User: The target is the endolytic peptidoglycan transglycosylase RlpA from Alphaproteobacteria: MVSTVRHALFTLAVTAGLAASGLGATDAQARGAHAQSGVASWYGPGFQGRRTANGERFNTHAMTAAHRTLPFGTRVRVTNRTNGRSVVVRINDRGPFVGGRVIDLSNASARALGVSGTARVSLARL

The starting antibody Fv, numbered sequentially along each chain, is: VH: QVQLVQSGAEVKKPGASVKVSCKASGYTFTDLSMHWVRQAPGQGLEWMGYIDPEDDDTKYNEKFKGKATMTSDTSASTAYMELSSLRSDDTAVYYCARAADPAGTIMAYWGQGTTVTVSS VL: DIVMTQSPSTLSASVGDRVTITCKASQSIDILLAWYQQKPGKAPKLLISDASTLQSGVPSRFSGSGSGTEFTLTISSLQPDDFATYFCQQLRKLPRTFGQGTKLEIK

In silico complex, binder last:
Amino acid sequence: MVSTVRHALFTLAVTAGLAASGLGATDAQARGAHAQSGVASWYGPGFQGRRTANGERFNTHAMTAAHRTLPFGTRVRVTNRTNGRSVVVRINDRGPFVGGRVIDLSNASARALGVSGTARVSLARL
Amino acid sequence: QVQLVQSGAEVKKPGASVKVSCKASGYTFTDLSMHWVRQAPGQGLEWMGYIDPEDDDTKYNEKFKGKATMTSDTSASTAYMELSSLRSDDTAVYYCARAADPAGTIMAYWGQGTTVTVSS
Amino acid sequence: DIVMTQSPSTLSASVGDRVTITCKASQSIDILLAWYQQKPGKAPKLLISDASTLQSGVPSRFSGSGSGTEFTLTISSLQPDDFATYFCQQLRKLPRTFGQGTKLEIK
Repeated sequence: MVSTVRHALFTLAVTAGLAASGLGATDAQARGAHAQSGVASWYGPGFQGRRTANGERFNTHAMTAAHRTLPFGTRVRVTNRTNGRSVVVRINDRGPFVGGRVIDLSNASARALGVSGTARVSLARL
Repeated sequence: QVQLVQSGAEVKKPGASVKVSCKASGYTFTDLSMHWVRQAPGQGLEWMGYIDPEDDDTKYNEKFKGKATMTSDTSASTAYMELSSLRSDDTAVYYCARAADPAGTIMAYWGQGTTVTVSS
Repeated sequence: DIVMTQSPSTLSASVGDRVTITCKASQSIDILLAWYQQKPGKAPKLLISDASTLQSGVPSRFSGSGSGTEFTLTISSLQPDDFATYFCQQLRKLPRTFGQGTKLEIK
């Protein structure tokens, strides 16, 4: 089954003033930062060469991903909860905008993580 | 504060079995996987497997399949590892370790270890 | 299985020395590697995650580097508390194999 990817350029979001501040140290102790867990999918066919939200051209062979709010360039360890595999991806795109999904992986990243459709994952910002 | 308290030392005869417990406190037990690590006398660390207490999913190092059985009791916030058909080369210290993140990759918190001695 | 090979197996050093311990993976693991310290009779202690991320409470004289298949743990100025055995562990896939350990001894 081909996963569904949504690309969107949104200028919203900024005023949330999230300051994700206050979360750093307590997240380590809590370990239950469920906002960092969810469903991963990956880019469907036809995206090679299209511009991502950070202006790069999407490359199916690069270890990159889309995330709703993490700064572009952020490196993330993604772990598949089903098979225990981990990969490191760089955020270069925005999305997914589907409820319950937290990350859309490049094709190379999905293959390395052992994802063929969707998978439950957890994310750790590096 | 996160604590993992393991059951006490065990001395067993070959052929017996042993069940080591690891009682967790200081966090929501079902949020994070519990790993088991073995260290034979004078030797390094060997990863044995983990259990995810949310759904009791287990993953074993193939070397320990059939030897080790990992379970959990969420109502008691306790993980267990049973070793069956003990042999003298099962003599080791056995650690439980909790993951530092939801995915269970990095073992940040460790129990004190349980020494299992198998001798005739 | 990904084999993790540490070198040296034993390292003798004096207080104040700069010490480097190496870990090699049998296949690429990107930066997915952790370092642990273990003292006799004690459980291991996590020092570094993801090759270079120093854990809270770990002295800044500890640092990690590397990617792909070769990784190093460096202690910039050895202190008496640092004599211990050090293990690397790959985080890429199951089983989560450890290196065989490097024992750091006082000279």

Reply: Every structure and change in binding here comes from a computational model that assesses predicted interfaces, with nothing measured.

User: With H: and L: marking the antibody's heavy and light chains, and target residues unprefixed, what happens with Y to N at position H:50 plus P to N at H:102?

Reply: Predicted binding is weaker. Beforehand, H:Y50 in CDR-H2 grazes R81, and H:P102 in CDR-H3 rests on S122. The variant cannot be placed reliably, so its contacts are unknown. The starting design remains the template, the best so far, on which each trial builds.

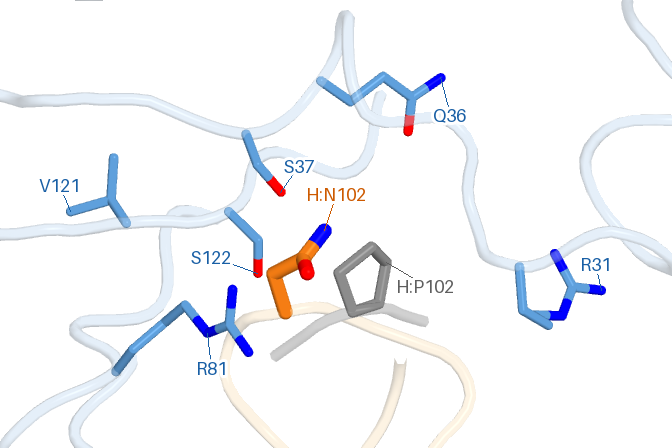
P to N at H:102, overlaid on the earlier pose near S37 and S122, with the old side chain gray, the new orange and target residues blue. Here and below, any dashes link polar atoms that lie close in one sampled model; the discussion ignores those that don't recur across predictions.

User: What about R to D at position H:98?

Reply: Predicted affinity decreases. H:R98 in CDR-H3 lies near the similarly charged R31, so an acid might seem a natural fit. However, the variant has no dependable pose, and contacts cannot explain the loss.

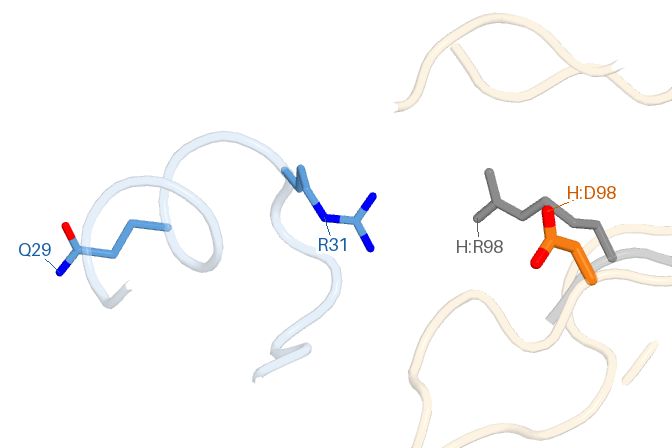
R to D at H:98, with target Q29 and R31.

User: How does P to Q at position H:102 fare alongside D to L at L:30?

Reply: The pair gives weaker predicted binding. In the template, the proline contacts S122 while L:D30 in CDR-L1 just brushes V88. Where their replacements sit is uncertain, and neither mutation can be blamed individually.

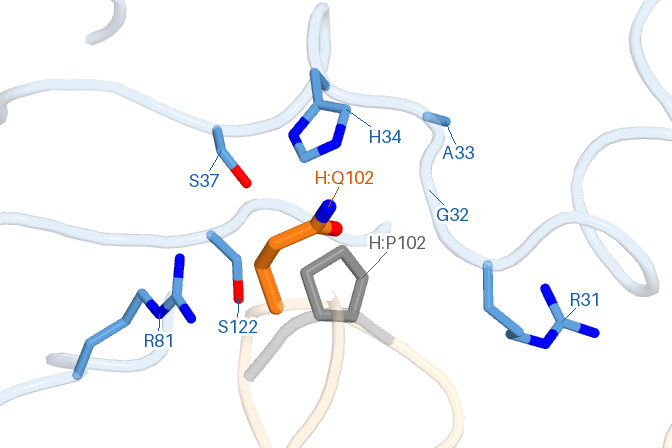
P to Q at H:102, overlaid on the earlier pose near R31, S37 and S122.

User: And T to K at position L:53?

Reply: Predicted binding is much stronger, and this becomes the template. L:T53 in CDR-L2 has no consistent target contact, whereas the longer lysine just reaches R125 and L126. Elsewhere, H:R98 no longer sits close to R31. Relief of that repulsion may contribute, since the lysine's own faint contacts hardly explain so large a gain.

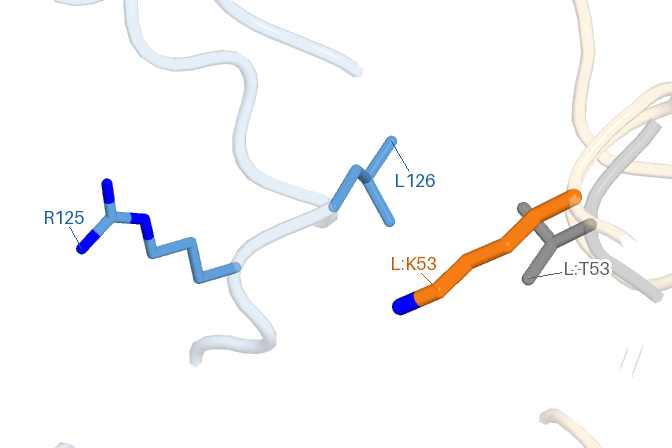
T to K at L:53, with target R125 and L126.

User: What does R to Y at position L:92 do?

Reply: It decreases predicted affinity. L:R92 in CDR-L3 pairs backbone to backbone with S86 and makes further hydrogen bonds to the backbone of S86 and A112. Tyrosine keeps only the backbone pairing. The lost bonds apparently matter more than removing a positive charge near R85, or the contact H:P102 gains with A35.

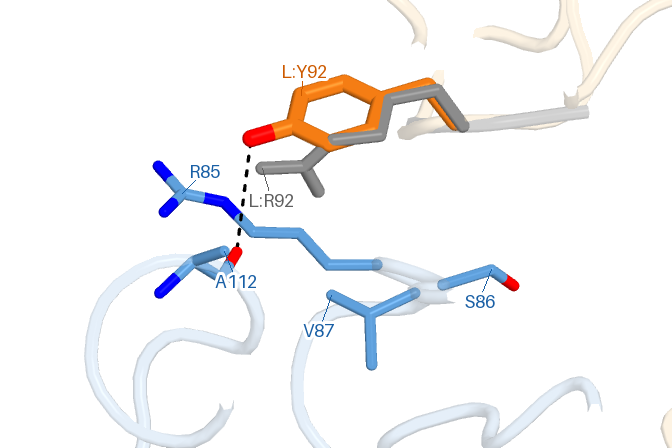
R to Y at L:92, with target R85, S86 and A112.

User: What follows from D to W at position L:30?

Reply: Predicted binding is far weaker. Aspartate only skims V88, while tryptophan lies against M63, V87 and A112. The added packing does not account for the drop. Perhaps the bulky ring fits awkwardly, or the negative charge is useful against this arginine-rich target.

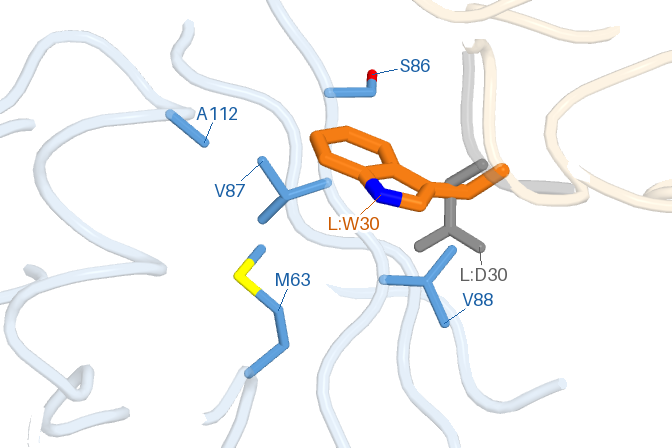
D to W at L:30, with target M63, V87, V88 and A112.

User: How about K to I at position L:93?

Reply: Predicted affinity increases, so L:I93 joins L:K53 in the template. The old CDR-L3 lysine puts a positive charge beside R85, whereas isoleucine packs against that residue. The likely benefit is trading repulsion for a neutral side chain that can rest along the arginine's carbon stem.

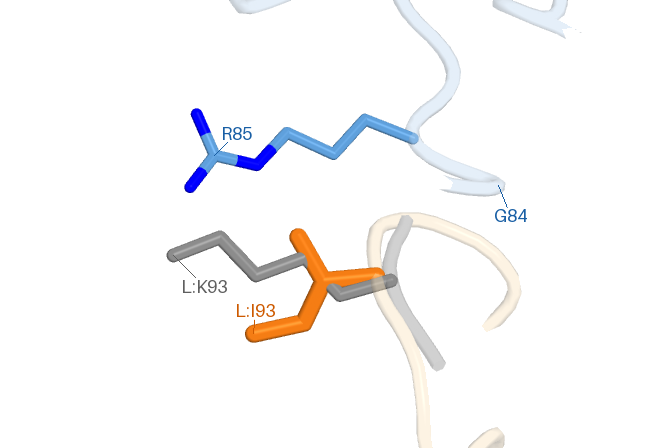
K to I at L:93, with target G84 and R85.

User: What happens with D to K at position H:52 and P to V at H:102?

Reply: Predicted affinity decreases sharply. In the template, H:D52 in CDR-H2 forms a salt bridge with R81, and H:P102 touches A35. No reliable pose emerges for the variant. Lysine could repel R81 and losing proline could loosen the loop, but this trial cannot separate those possibilities.

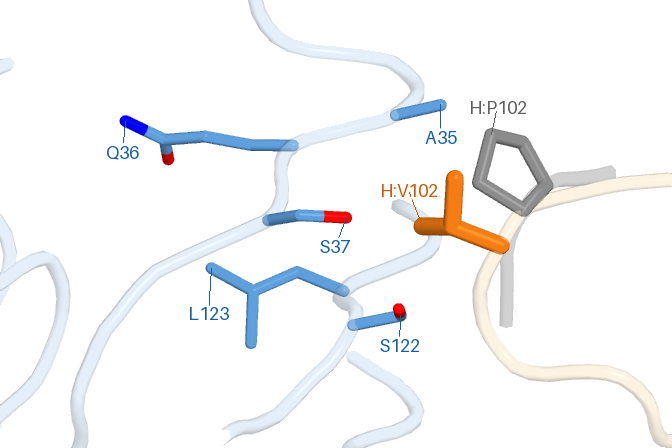
P to V at H:102, overlaid on the earlier pose near A35 and S122.

User: And D to Q at position H:52 with A to T at H:103?

Reply: Together they make predicted binding much stronger, and both enter the template. Glutamine gives up the salt bridge and only grazes R81. In CDR-H3, threonine retains alanine's backbone hydrogen bond to T79 and its packing against S122 and A124. It adds a hydrogen bond to R77 and packing against T79 and L123, while elsewhere L:I93 stops resting on R85.

With both a hydroxyl and a methyl group, threonine seems well suited to this partly polar, partly nonpolar strand surface. Still, neither mutation is tested alone, so the gain belongs to the pair.

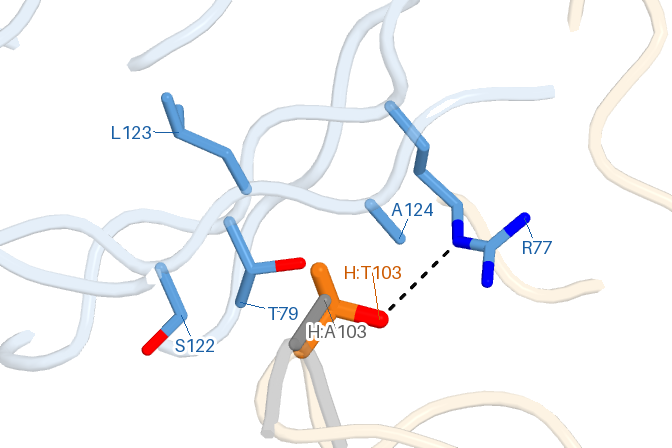
A to T at H:103, with target R77, T79, S122, L123 and A124.

User: What is the effect of D to S at position L:30?

Reply: Predicted binding is weaker. Both side chains make only glancing contact with V88, so the contacts offer no explanation. Serine, tryptophan and leucine all remove a negative charge, which suggests a longer-range attraction to the basic target, although leucine comes with a second mutation.

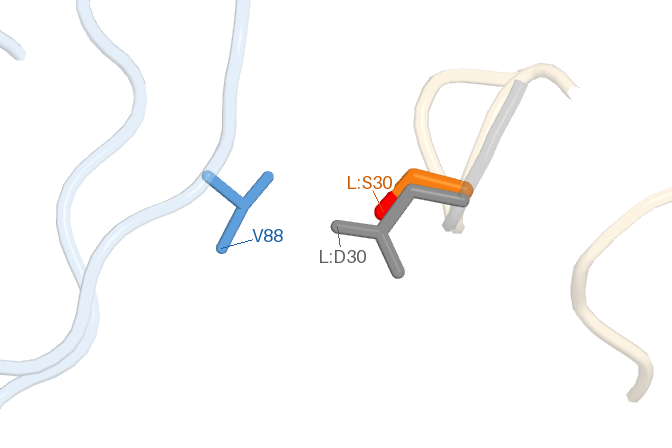
D to S at L:30, beside target V88.

User: What about L to Q at both positions L:32 and L:94?

Reply: There is a large decrease in predicted affinity. L:L32 in CDR-L1 nestles among R77, S86, V87 and V88, and L:L94 in CDR-L3 covers G84. The variant's placement is uncertain. Polar amides plausibly substitute poorly for this nonpolar packing, though each position's share is unknown.

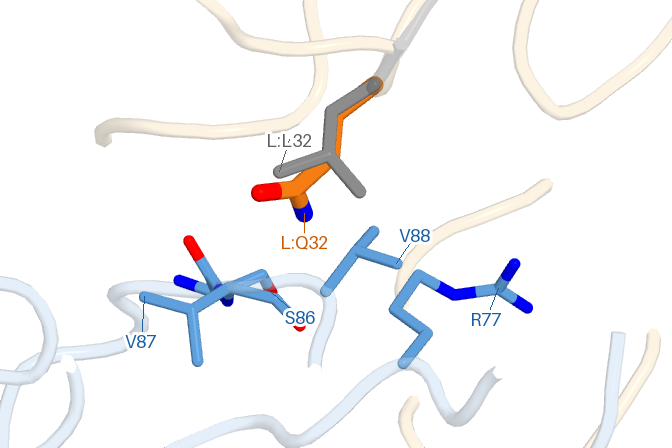
L to Q at L:32, overlaid on the earlier pose near R77, S86, V87 and V88.

User: How does R to V at position L:92 turn out?

Reply: Binding is predicted to be weaker. Like tyrosine, valine preserves the backbone pairing with S86 but loses the other hydrogen bonds to S86 and A112. This again points to arginine's reach and its ability to donate hydrogen bonds to backbone carbonyls.

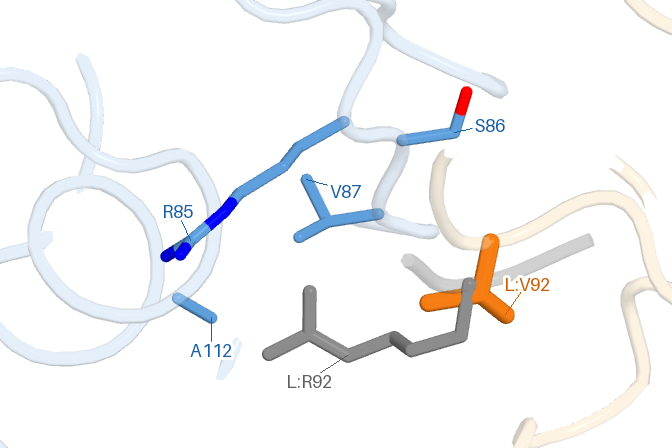
R to V at L:92, with target R85, S86 and A112.

User: And L to Y at position L:94?

Reply: Predicted affinity decreases greatly. Leucine sits against G84, and tyrosine touches both N83 and G84, so no lost contact explains the result. Glycine lets a partner come close to the target's backbone, and a large, rigid ring may suit that approach less well than leucine.

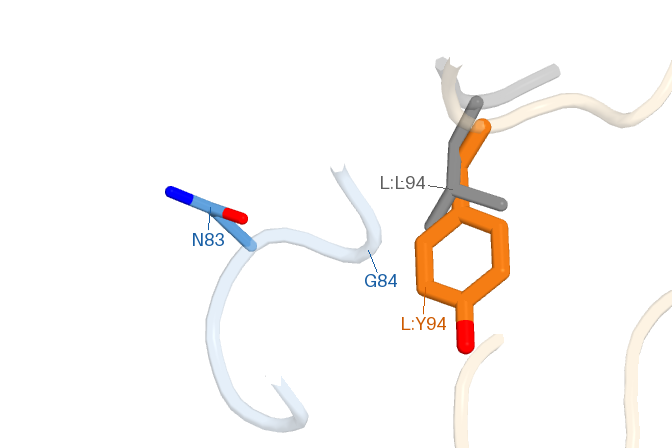
L to Y at L:94, with target N83 and G84.

User: What comes of S to F at position H:33 with R to L at L:92?

Reply: The combination has weaker predicted binding. H:S33 in CDR-H1 has no lasting target contact, while phenylalanine leans on R81. Leucine at L:92 keeps only the backbone pairing with S86. Elsewhere, H:T105 gains packing against T79 and H:T103 loses its backbone hydrogen bond to that residue. The decline fits the other L:92 replacements, leaving phenylalanine's own effect unresolved.

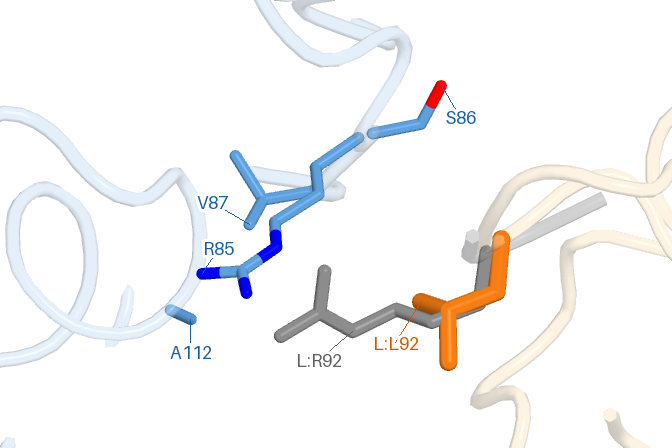
R to L at L:92, with target R85, S86 and A112.

User: What does P to H at position H:102 do?

Reply: Predicted binding becomes much weaker. Histidine keeps the backbone hydrogen bond that proline makes to S122 in this template, and adds contact with A35. However, the antibody shifts, and packing is lost between H:I106 and R77, L:L32 and V87, and L:D50 and L126. Proline's constrained ring may hold CDR-H3 in a shape that seats both chains.

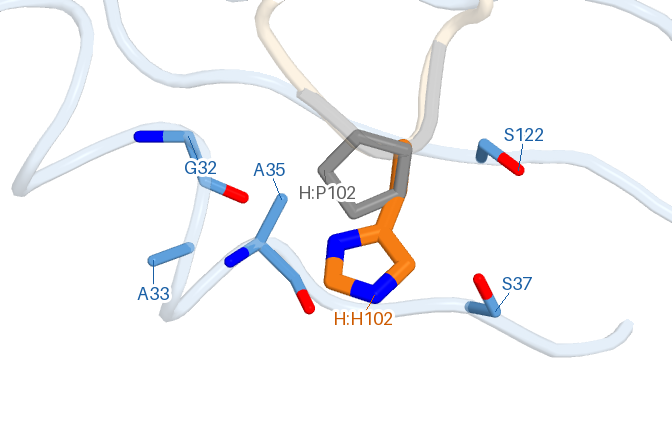
P to H at H:102, with the old binder overlaid on the new pose near A35 and S122.

User: How about D to R at position L:50 together with R to L at L:92?

Reply: Predicted affinity decreases steeply. In the template, L:D50 in CDR-L2 forms a salt bridge with R77 and touches L126, while L:R92 bonds to S86 and A112. The variant yields no trustworthy pose. A positive charge facing R77 probably compounds the cost of replacing L:R92.

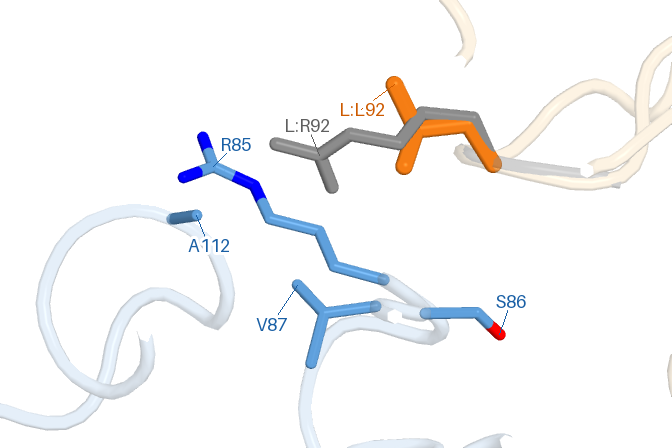
R to L at L:92, overlaid on the earlier pose near S86 and A112.

User: And Q to D at position H:52 with T to P at H:105?

Reply: Predicted binding is weaker. Aspartate turns a light touch on R81 back into a salt bridge. In CDR-H3, proline packs against R77 but lacks threonine's hydrogen bond to it. H:T103 also loses its hydrogen bonds to R77 and T79 and its packing against T79, while gaining contact with R81. The restored bridge apparently cannot offset this disturbed network.

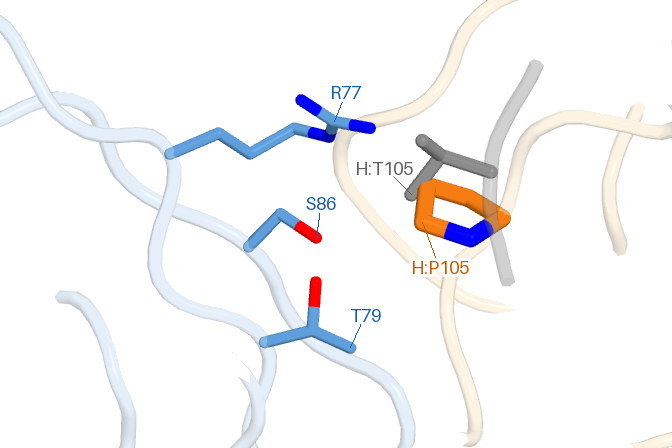
T to P at H:105, with target R77, T79 and S86.

User: Which design is best overall?

Reply: It is the template carrying D to Q at H:52, A to T at H:103, T to K at L:53 and K to I at L:93. Its predicted binding is much stronger than the starting design's, and its interface is modelled with confidence.

Its sequence is: VH: QVQLVQSGAEVKKPGASVKVSCKASGYTFTDLSMHWVRQAPGQGLEWMGYIQPEDDDTKYNEKFKGKATMTSDTSASTAYMELSSLRSDDTAVYYCARAADPTGTIMAYWGQGTTVTVSS VL: DIVMTQSPSTLSASVGDRVTITCKASQSIDILLAWYQQKPGKAPKLLISDASKLQSGVPSRFSGSGSGTEFTLTISSLQPDDFATYFCQQLRILPRTFGQGTKLEIK

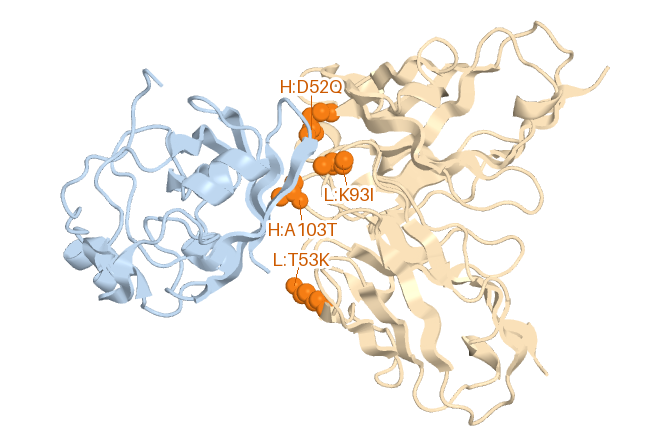
The whole final complex, with the target pale blue, the binder pale orange and side chains that differ from the start as orange spheres.

User: What does this target want from a binder?

Reply: The predictions favor surrounding R77 with acids at H:101 and L:50, hydrogen-bonding threonines at H:103 and H:105, and nonpolar side chains at H:106 and L:32. Proline is preferred at H:102, beside S122. H:E54 supplies a salt bridge to R81, and a second from H:52 appears dispensable, at least alongside H:T103.

Along the strand from G84 to V88, the favored design uses aliphatic packing from L:I31, L:L32 and L:L94, with arginines at L:92 and L:96 bonding to the target's backbone. Isoleucine is preferred to lysine at L:93, near R85. Lysine at L:53 and aspartate at L:30 are also favored despite little direct contact.

The predictions argue against large aromatic rings at L:30 or L:94 and against replacing L:R92 or H:P102. Paired mutations suggest, less certainly, avoiding positive charges at H:52 and L:50, glutamines at L:32 and L:94, and proline at H:105. Extra contacts alone are a poor guide to predicted affinity here.